# Tuning a nanobody against a DUF1488 protein

A loop proline, met by several aromatic side chains of a nanobody, marked the binding site on the target, a DUF1488 domain-containing protein from Paraburkholderia.

Target sequence: MDITFPPSVPQYDAQCYTLVFPVCVDGKRIECGITAEALEDHFGARSVRETDLVEAFDEHRHAIEDTAVTLIRATRGAPVLLHSGVFRVYGS

Starting nanobody: QLQLVESGGGLVQAGGSLRLSCTASGSAYSMGWFRQGPGKEREFVAYIWIIDGRIYYADSVKGRFTISRDNAKNTLYLQMNSLKSEDTAVYYCAALDDDYGLELVWGKGTRVTVSS

All structures and binding outcomes here were computed, not measured. Each variant was made from and compared with the reference, the best design up to that point. Mutations always refer to the nanobody, and numbering runs sequentially along each chain rather than following an antibody scheme.

## D52S

Binder Asp52 rested against target Cys16. Changing it to serine was expected to make little difference. Serine kept that contact, which suggested that the negative charge was dispensable.

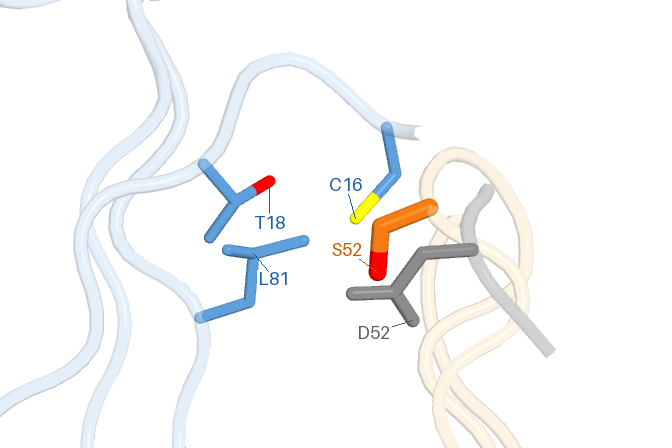
D52S near target Cys16, Thr18 and Leu81, with the old side chain gray, the new one orange and target residues blue. These views use one predicted model apiece and draw its polar contacts as dashes; the text counts only contacts that most of the models share.

## D52W/Y100S/L104T

Binder Asp52 touched target Cys16 and binder Leu104 met target Thr75, while binder Tyr100 had no steady partner. Together, these mutations were expected to hurt. No reliable binding geometry emerged. Tryptophan's bulk or the loss of leucine's nonpolar surface may have contributed.

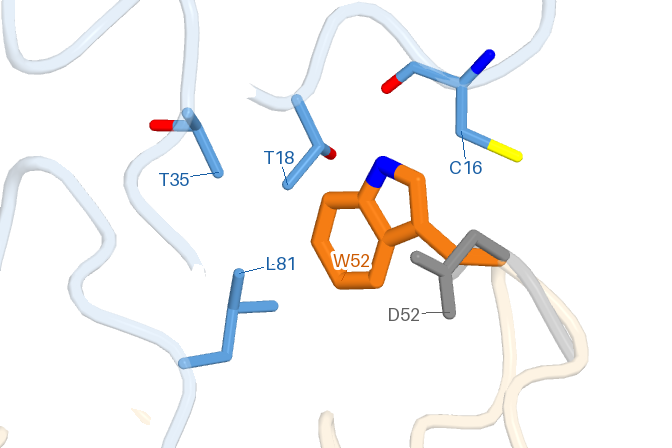
D52W, overlaid on the earlier design's pose, near target Cys16, Thr18, Thr35 and Leu81.

## I51P

Proline replaced binder Ile51, which only grazed target Leu81. The predicted effect was neutral. Proline made no lasting contact, and a salt bridge appearing between binder Asp59 and target Lys28 brought no evident net benefit.

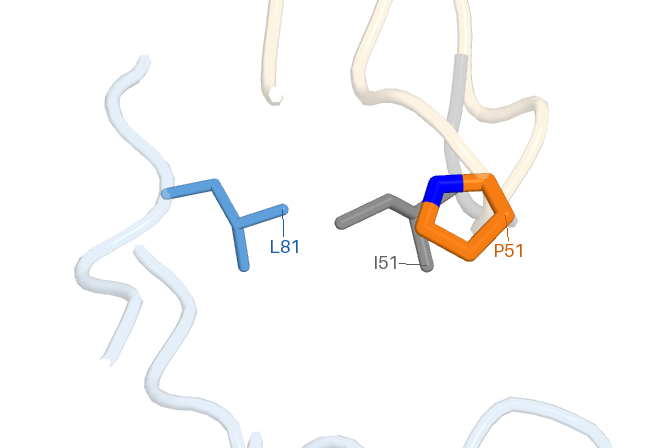
I51P beside target Leu81.

## Y47W/I51A/R54L

Binder Tyr47 and Ile51 brushed target Pro79 and Leu81, respectively, and binder Arg54 formed a salt bridge with target Asp13. This combination was expected to hurt badly. The variant could not be placed with confidence. Losing the charge pair was a plausible cause, although the mutations were not separated.

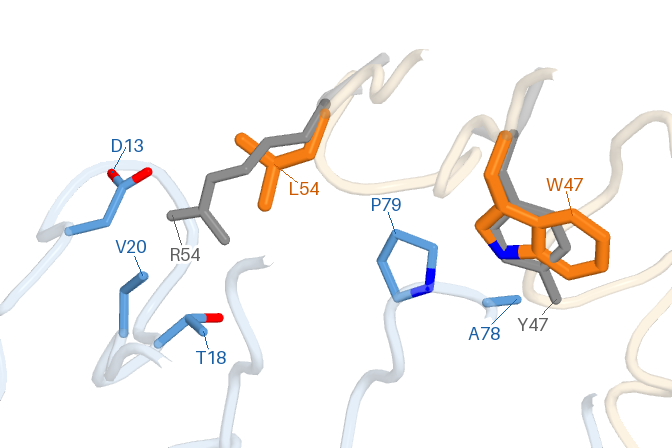
R54L and Y47W with target Asp13, Thr18, Val20, Ala78 and Pro79.

## Y100W

Binder Tyr100, lacking a consistent contact, became tryptophan. Predicted binding stayed about level. The larger ring found no steady partner either, though binder Trp106 now leaned on target Arg76.

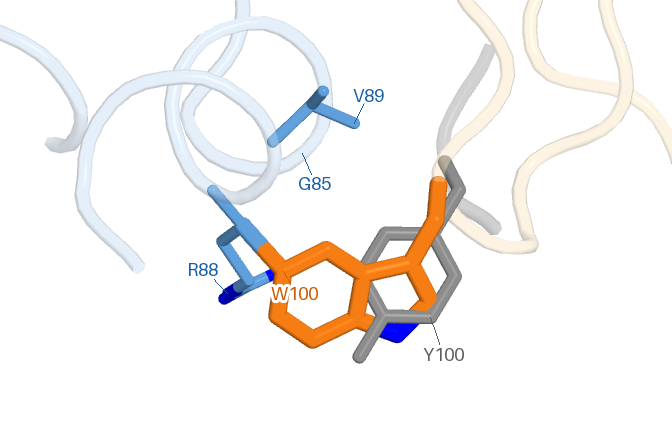
Y100W near target Gly85, Arg88 and Val89.

## W49L

Binder Trp49 lay across target Cys32, Gly33, Pro79, Val80 and Leu81, and hydrogen-bonded to that proline's backbone. Leucine in its place was expected to hurt severely. The complex became uncertain, probably because leucine offers neither the broad face of the indole ring nor its hydrogen-bond donor.

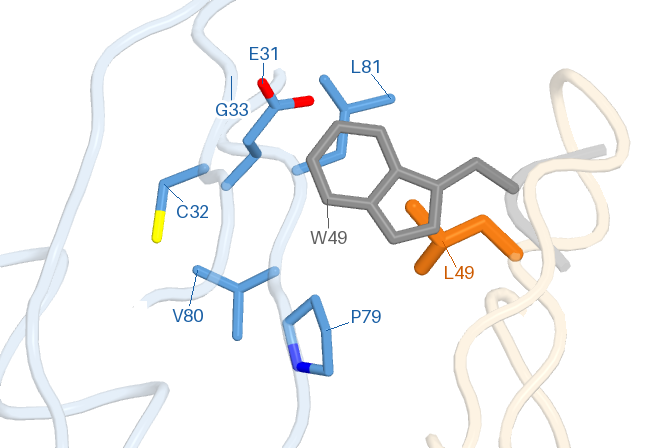
W49L among target Glu31, Cys32, Gly33, Pro79, Val80 and Leu81.

## R54N

This mutation changed only binder Arg54, the salt-bridge partner of target Asp13. It was expected to hurt greatly, and no dependable pose remained. Asparagine is polar but short and uncharged, so polarity alone appeared insufficient here.

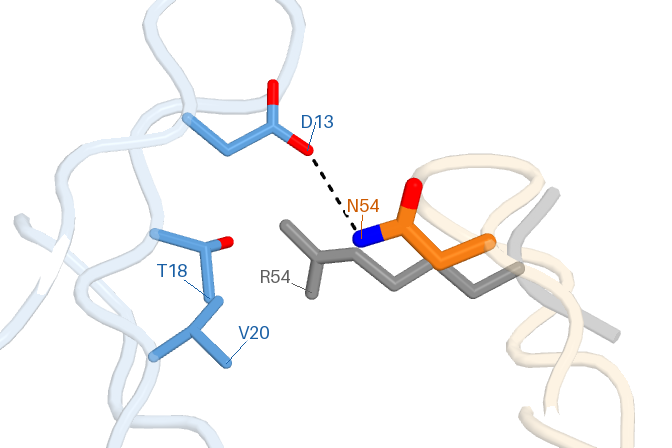
R54N near target Asp13, Thr18 and Val20.

## Y29H/Y56L/L102F

Binder Tyr29 touched target His83, while binder Tyr56 hydrogen-bonded to target Glu31 and lay against it and Pro79. Binder Leu102 contacted target Leu71, Val86 and Tyr90. Replacing all three was expected to hurt substantially. The modelled arrangement was unreliable, perhaps because of the lost hydrogen bond or crowding by phenylalanine.

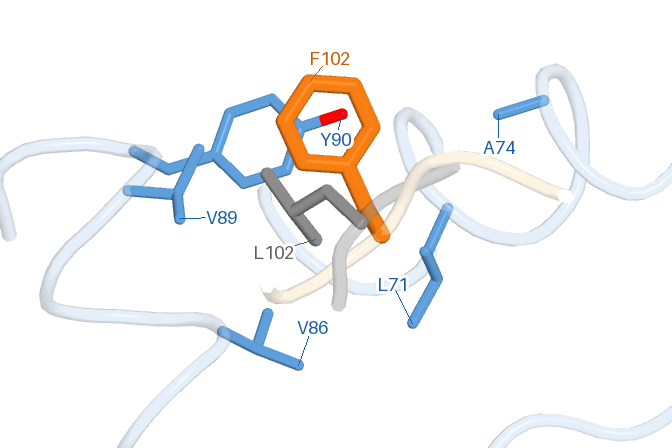
L102F among target Leu71, Ala74, Val86, Val89 and Tyr90.

## D52M/Y100L/L104P

In the reference, still the starting design, binder Asp52 and Leu104 met target Cys16 and Thr75, respectively, and binder Tyr100 had no stable contact. These mutations were expected to help, and the variant became the reference.

The methionine reached target Asp13, Cys16 and Thr18, the proline sat against target Ala74 and Thr75, and the new leucine remained unengaged. Elsewhere, binder Tyr47 settled onto target Ala78 and Pro79, and binder Asp59 paired with target Lys28. Broader packing may have explained the gain, but no single mutation could be credited.

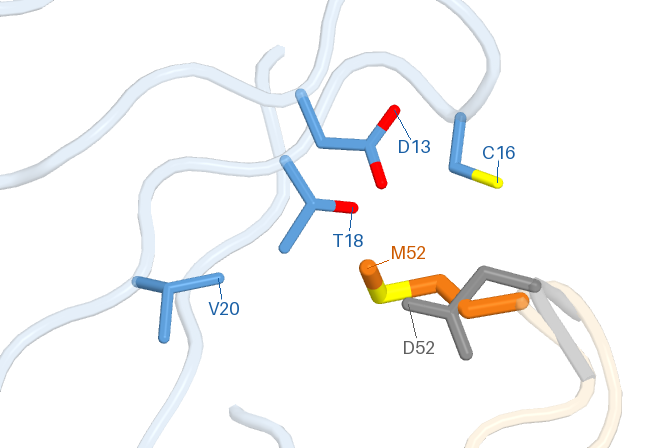
D52M near target Asp13, Cys16, Thr18 and Val20.

## M52S

Binder Met52, spanning target Asp13, Cys16 and Thr18, was shortened to serine. The change was expected neither to help nor to hurt, so methionine stayed. Serine touched only target Cys16, implying that methionine's extra reach added little.

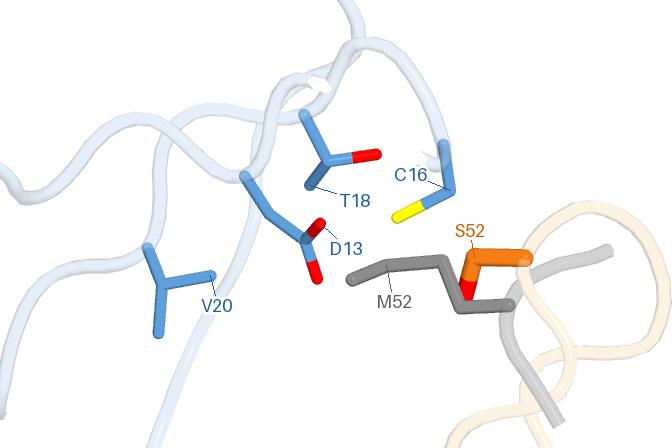
M52S near target Asp13, Cys16, Thr18 and Val20.

## Y56E/D98Y/L102I

Binder Tyr56 engaged target Glu31 and Pro79, binder Asp98 made a backbone hydrogen bond to target His83, and binder Leu102 nestled against target Thr70, Leu71 and Val86. Mutating them together was expected to hurt sharply. No convincing complex resulted. The new glutamate may have repelled target Glu31, though either other mutation could also have mattered.

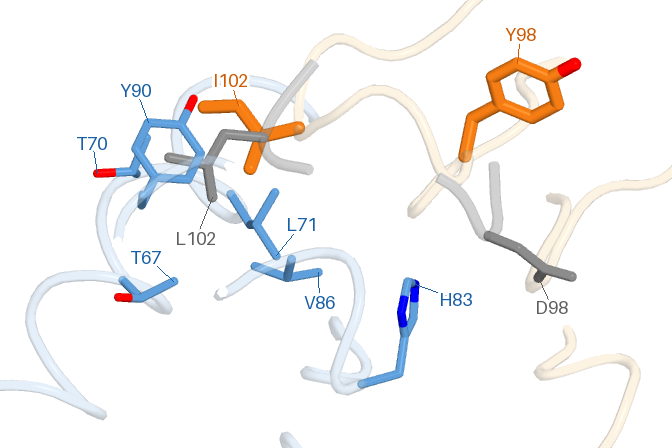
L102I and D98Y with target Thr67, Thr70, Leu71, His83, Val86 and Tyr90.

## P104D

Binder Pro104 lay against Ala74 and Thr75 in a target helix. Aspartate here was expected to hurt considerably. The nanobody's placement became doubtful, possibly because a carboxylate would have to shed water against this uncharged patch.

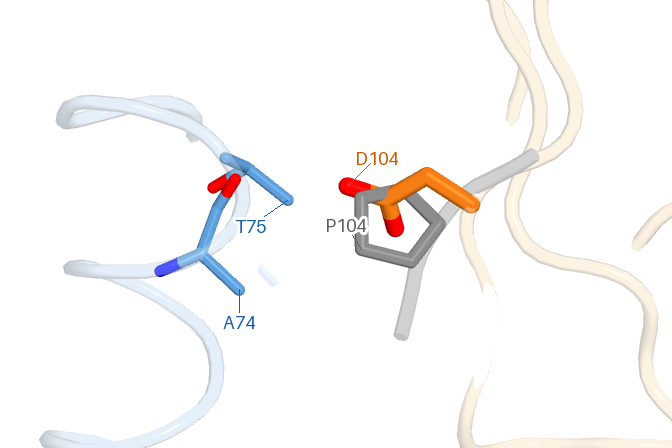
P104D beside target Ala74 and Thr75.

## R54G

Glycine replaced binder Arg54, which by now bridged to both target Asp13 and Glu31. This was expected to hurt heavily, and it left no trustworthy pose. Like the asparagine result, it pointed to a need for a long, positively charged side chain.

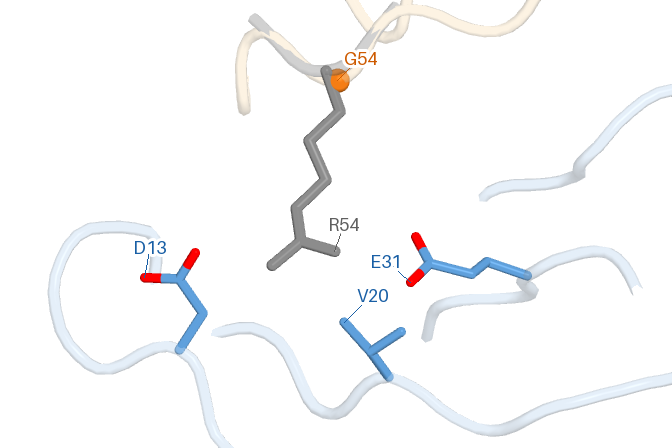
R54G, overlaid on the earlier design's pose, near target Asp13, Val20 and Glu31.

## Y47I

Binder Tyr47 rested on target Ala78 and Pro79. Swapping it for isoleucine was expected to help, and the mutation was carried forward. Isoleucine retained only the proline contact, so the contacts did not explain the improvement.

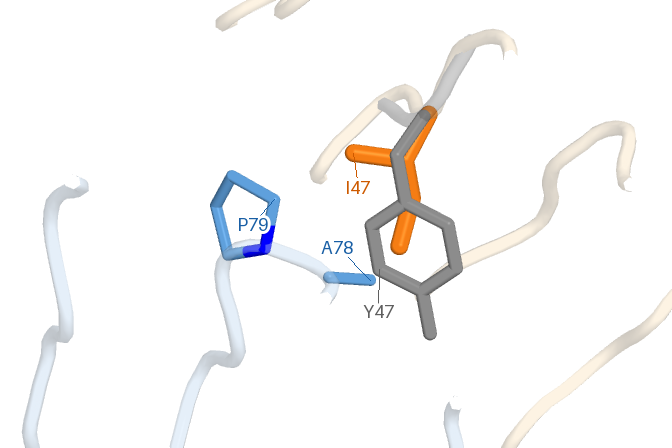
Y47I beside target Ala78 and Pro79.

## M52S alongside Ile47

Binder Met52 still touched target Asp13, Cys16 and Thr18 when serine was tried again. This time it was expected to help, and it entered the reference.

Serine stayed against target Cys16 and hydrogen-bonded to target Thr18, while binder Arg54 gained packing against target Asp13 and Val20. Neither earlier serine variant had shown that hydrogen bond. Binder Ile47 may have shifted the fit enough to allow it, illustrating how a mutation's value can depend on its background.

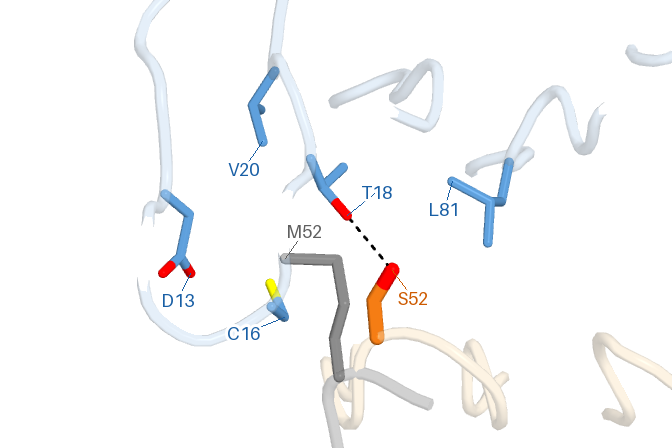
M52S near target Asp13, Cys16, Thr18, Val20 and Leu81.

## W49F/G101S/P104N

Binder Trp49 covered target Glu31 through Gly33 and Pro79 through Leu81, binder Gly101 skimmed target Val86, and binder Pro104 met target Ala74. The three mutations were expected to hurt markedly. No clear binding mode survived. Phenylalanine's inability to hydrogen-bond to the target Pro79 backbone was one possible reason.

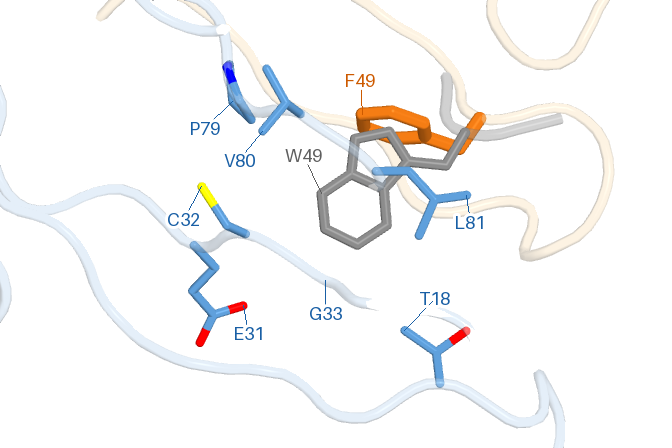
W49F among target Thr18, Glu31, Cys32, Gly33, Pro79, Val80 and Leu81.

## D98T

Binder Asp98 lay against target His83 and Gly85, hydrogen-bonding to the histidine and to the glycine's backbone. Threonine was expected to hurt a great deal. It held no steady contact, and other interactions vanished too: binder Tyr29 with target Leu81, the hydrogen bond from binder Ser52 to target Thr18, and the packing of binder Arg54 against target Asp13. The aspartate seemed to steady the wider interface.

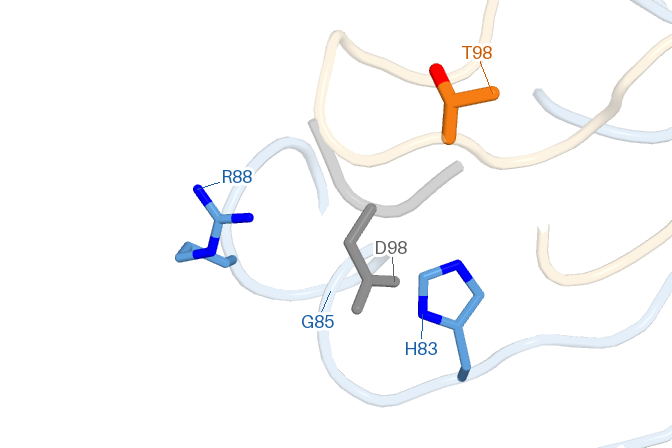
D98T near target His83, Gly85 and Arg88.

## W49V/S52I/P104Y

Binder Trp49 covered the patch around target Gly33 and Pro79, binder Ser52 engaged target Cys16 and Thr18, and binder Pro104 touched target Ala74. This set of replacements was expected to hurt severely. The pose was left unresolved. Losing the indole was a likely contributor, given the earlier leucine result.

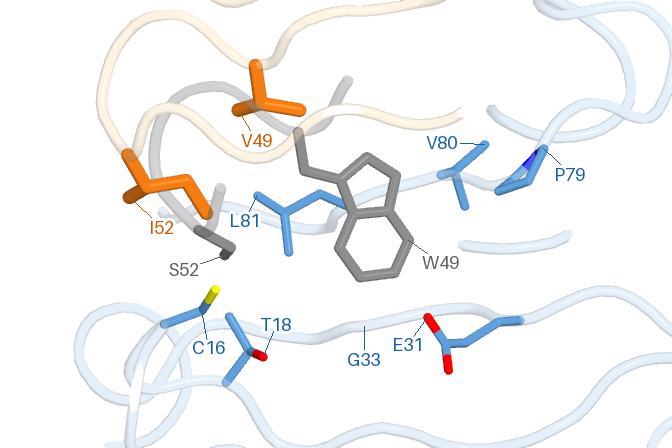
W49V and S52I with target Cys16, Thr18, Glu31, Gly33, Pro79, Val80 and Leu81.

## Y47I/D52S/Y100L/L104P

The best design overall carried these four mutations and was predicted to bind far better than the starting nanobody.

Final sequence: QLQLVESGGGLVQAGGSLRLSCTASGSAYSMGWFRQGPGKEREFVAIIWIISGRIYYADSVKGRFTISRDNAKNTLYLQMNSLKSEDTAVYYCAALDDDLGLEPVWGKGTRVTVSS

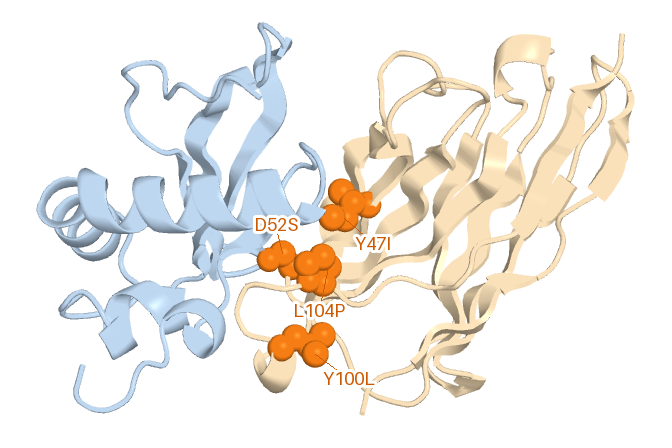
The whole final complex, with the target pale blue, the binder pale orange and side chains differing from the start as orange spheres.

## What this target wanted from a binder

The predictions favored keeping three binder anchors. Trp49 supplied a broad ring and a hydrogen bond to the target Pro79 backbone. Arg54 brought a long, positive side chain to target Asp13 and Glu31, and Asp98 offered a compact hydrogen-bonding partner for target His83 and Gly85.

Around these, the preferred binder had aliphatic Ile47 on target Pro79, small polar Ser52 by target Thr18, and compact nonpolar Pro104 on target Ala74. The serine was expected to help only alongside Ile47, and the proline's advantage over leucine was never isolated. Binder Tyr29, Tyr56 and Leu102 provided aromatic and hydrophobic packing that seemed worth preserving, although they were changed only in combinations. Binder positions 51 and 100 appeared more tolerant.

The predictions argued against shrinking binder Trp49, removing the charge of Arg54, exchanging Asp98 for threonine, or placing an acidic side chain at position 104.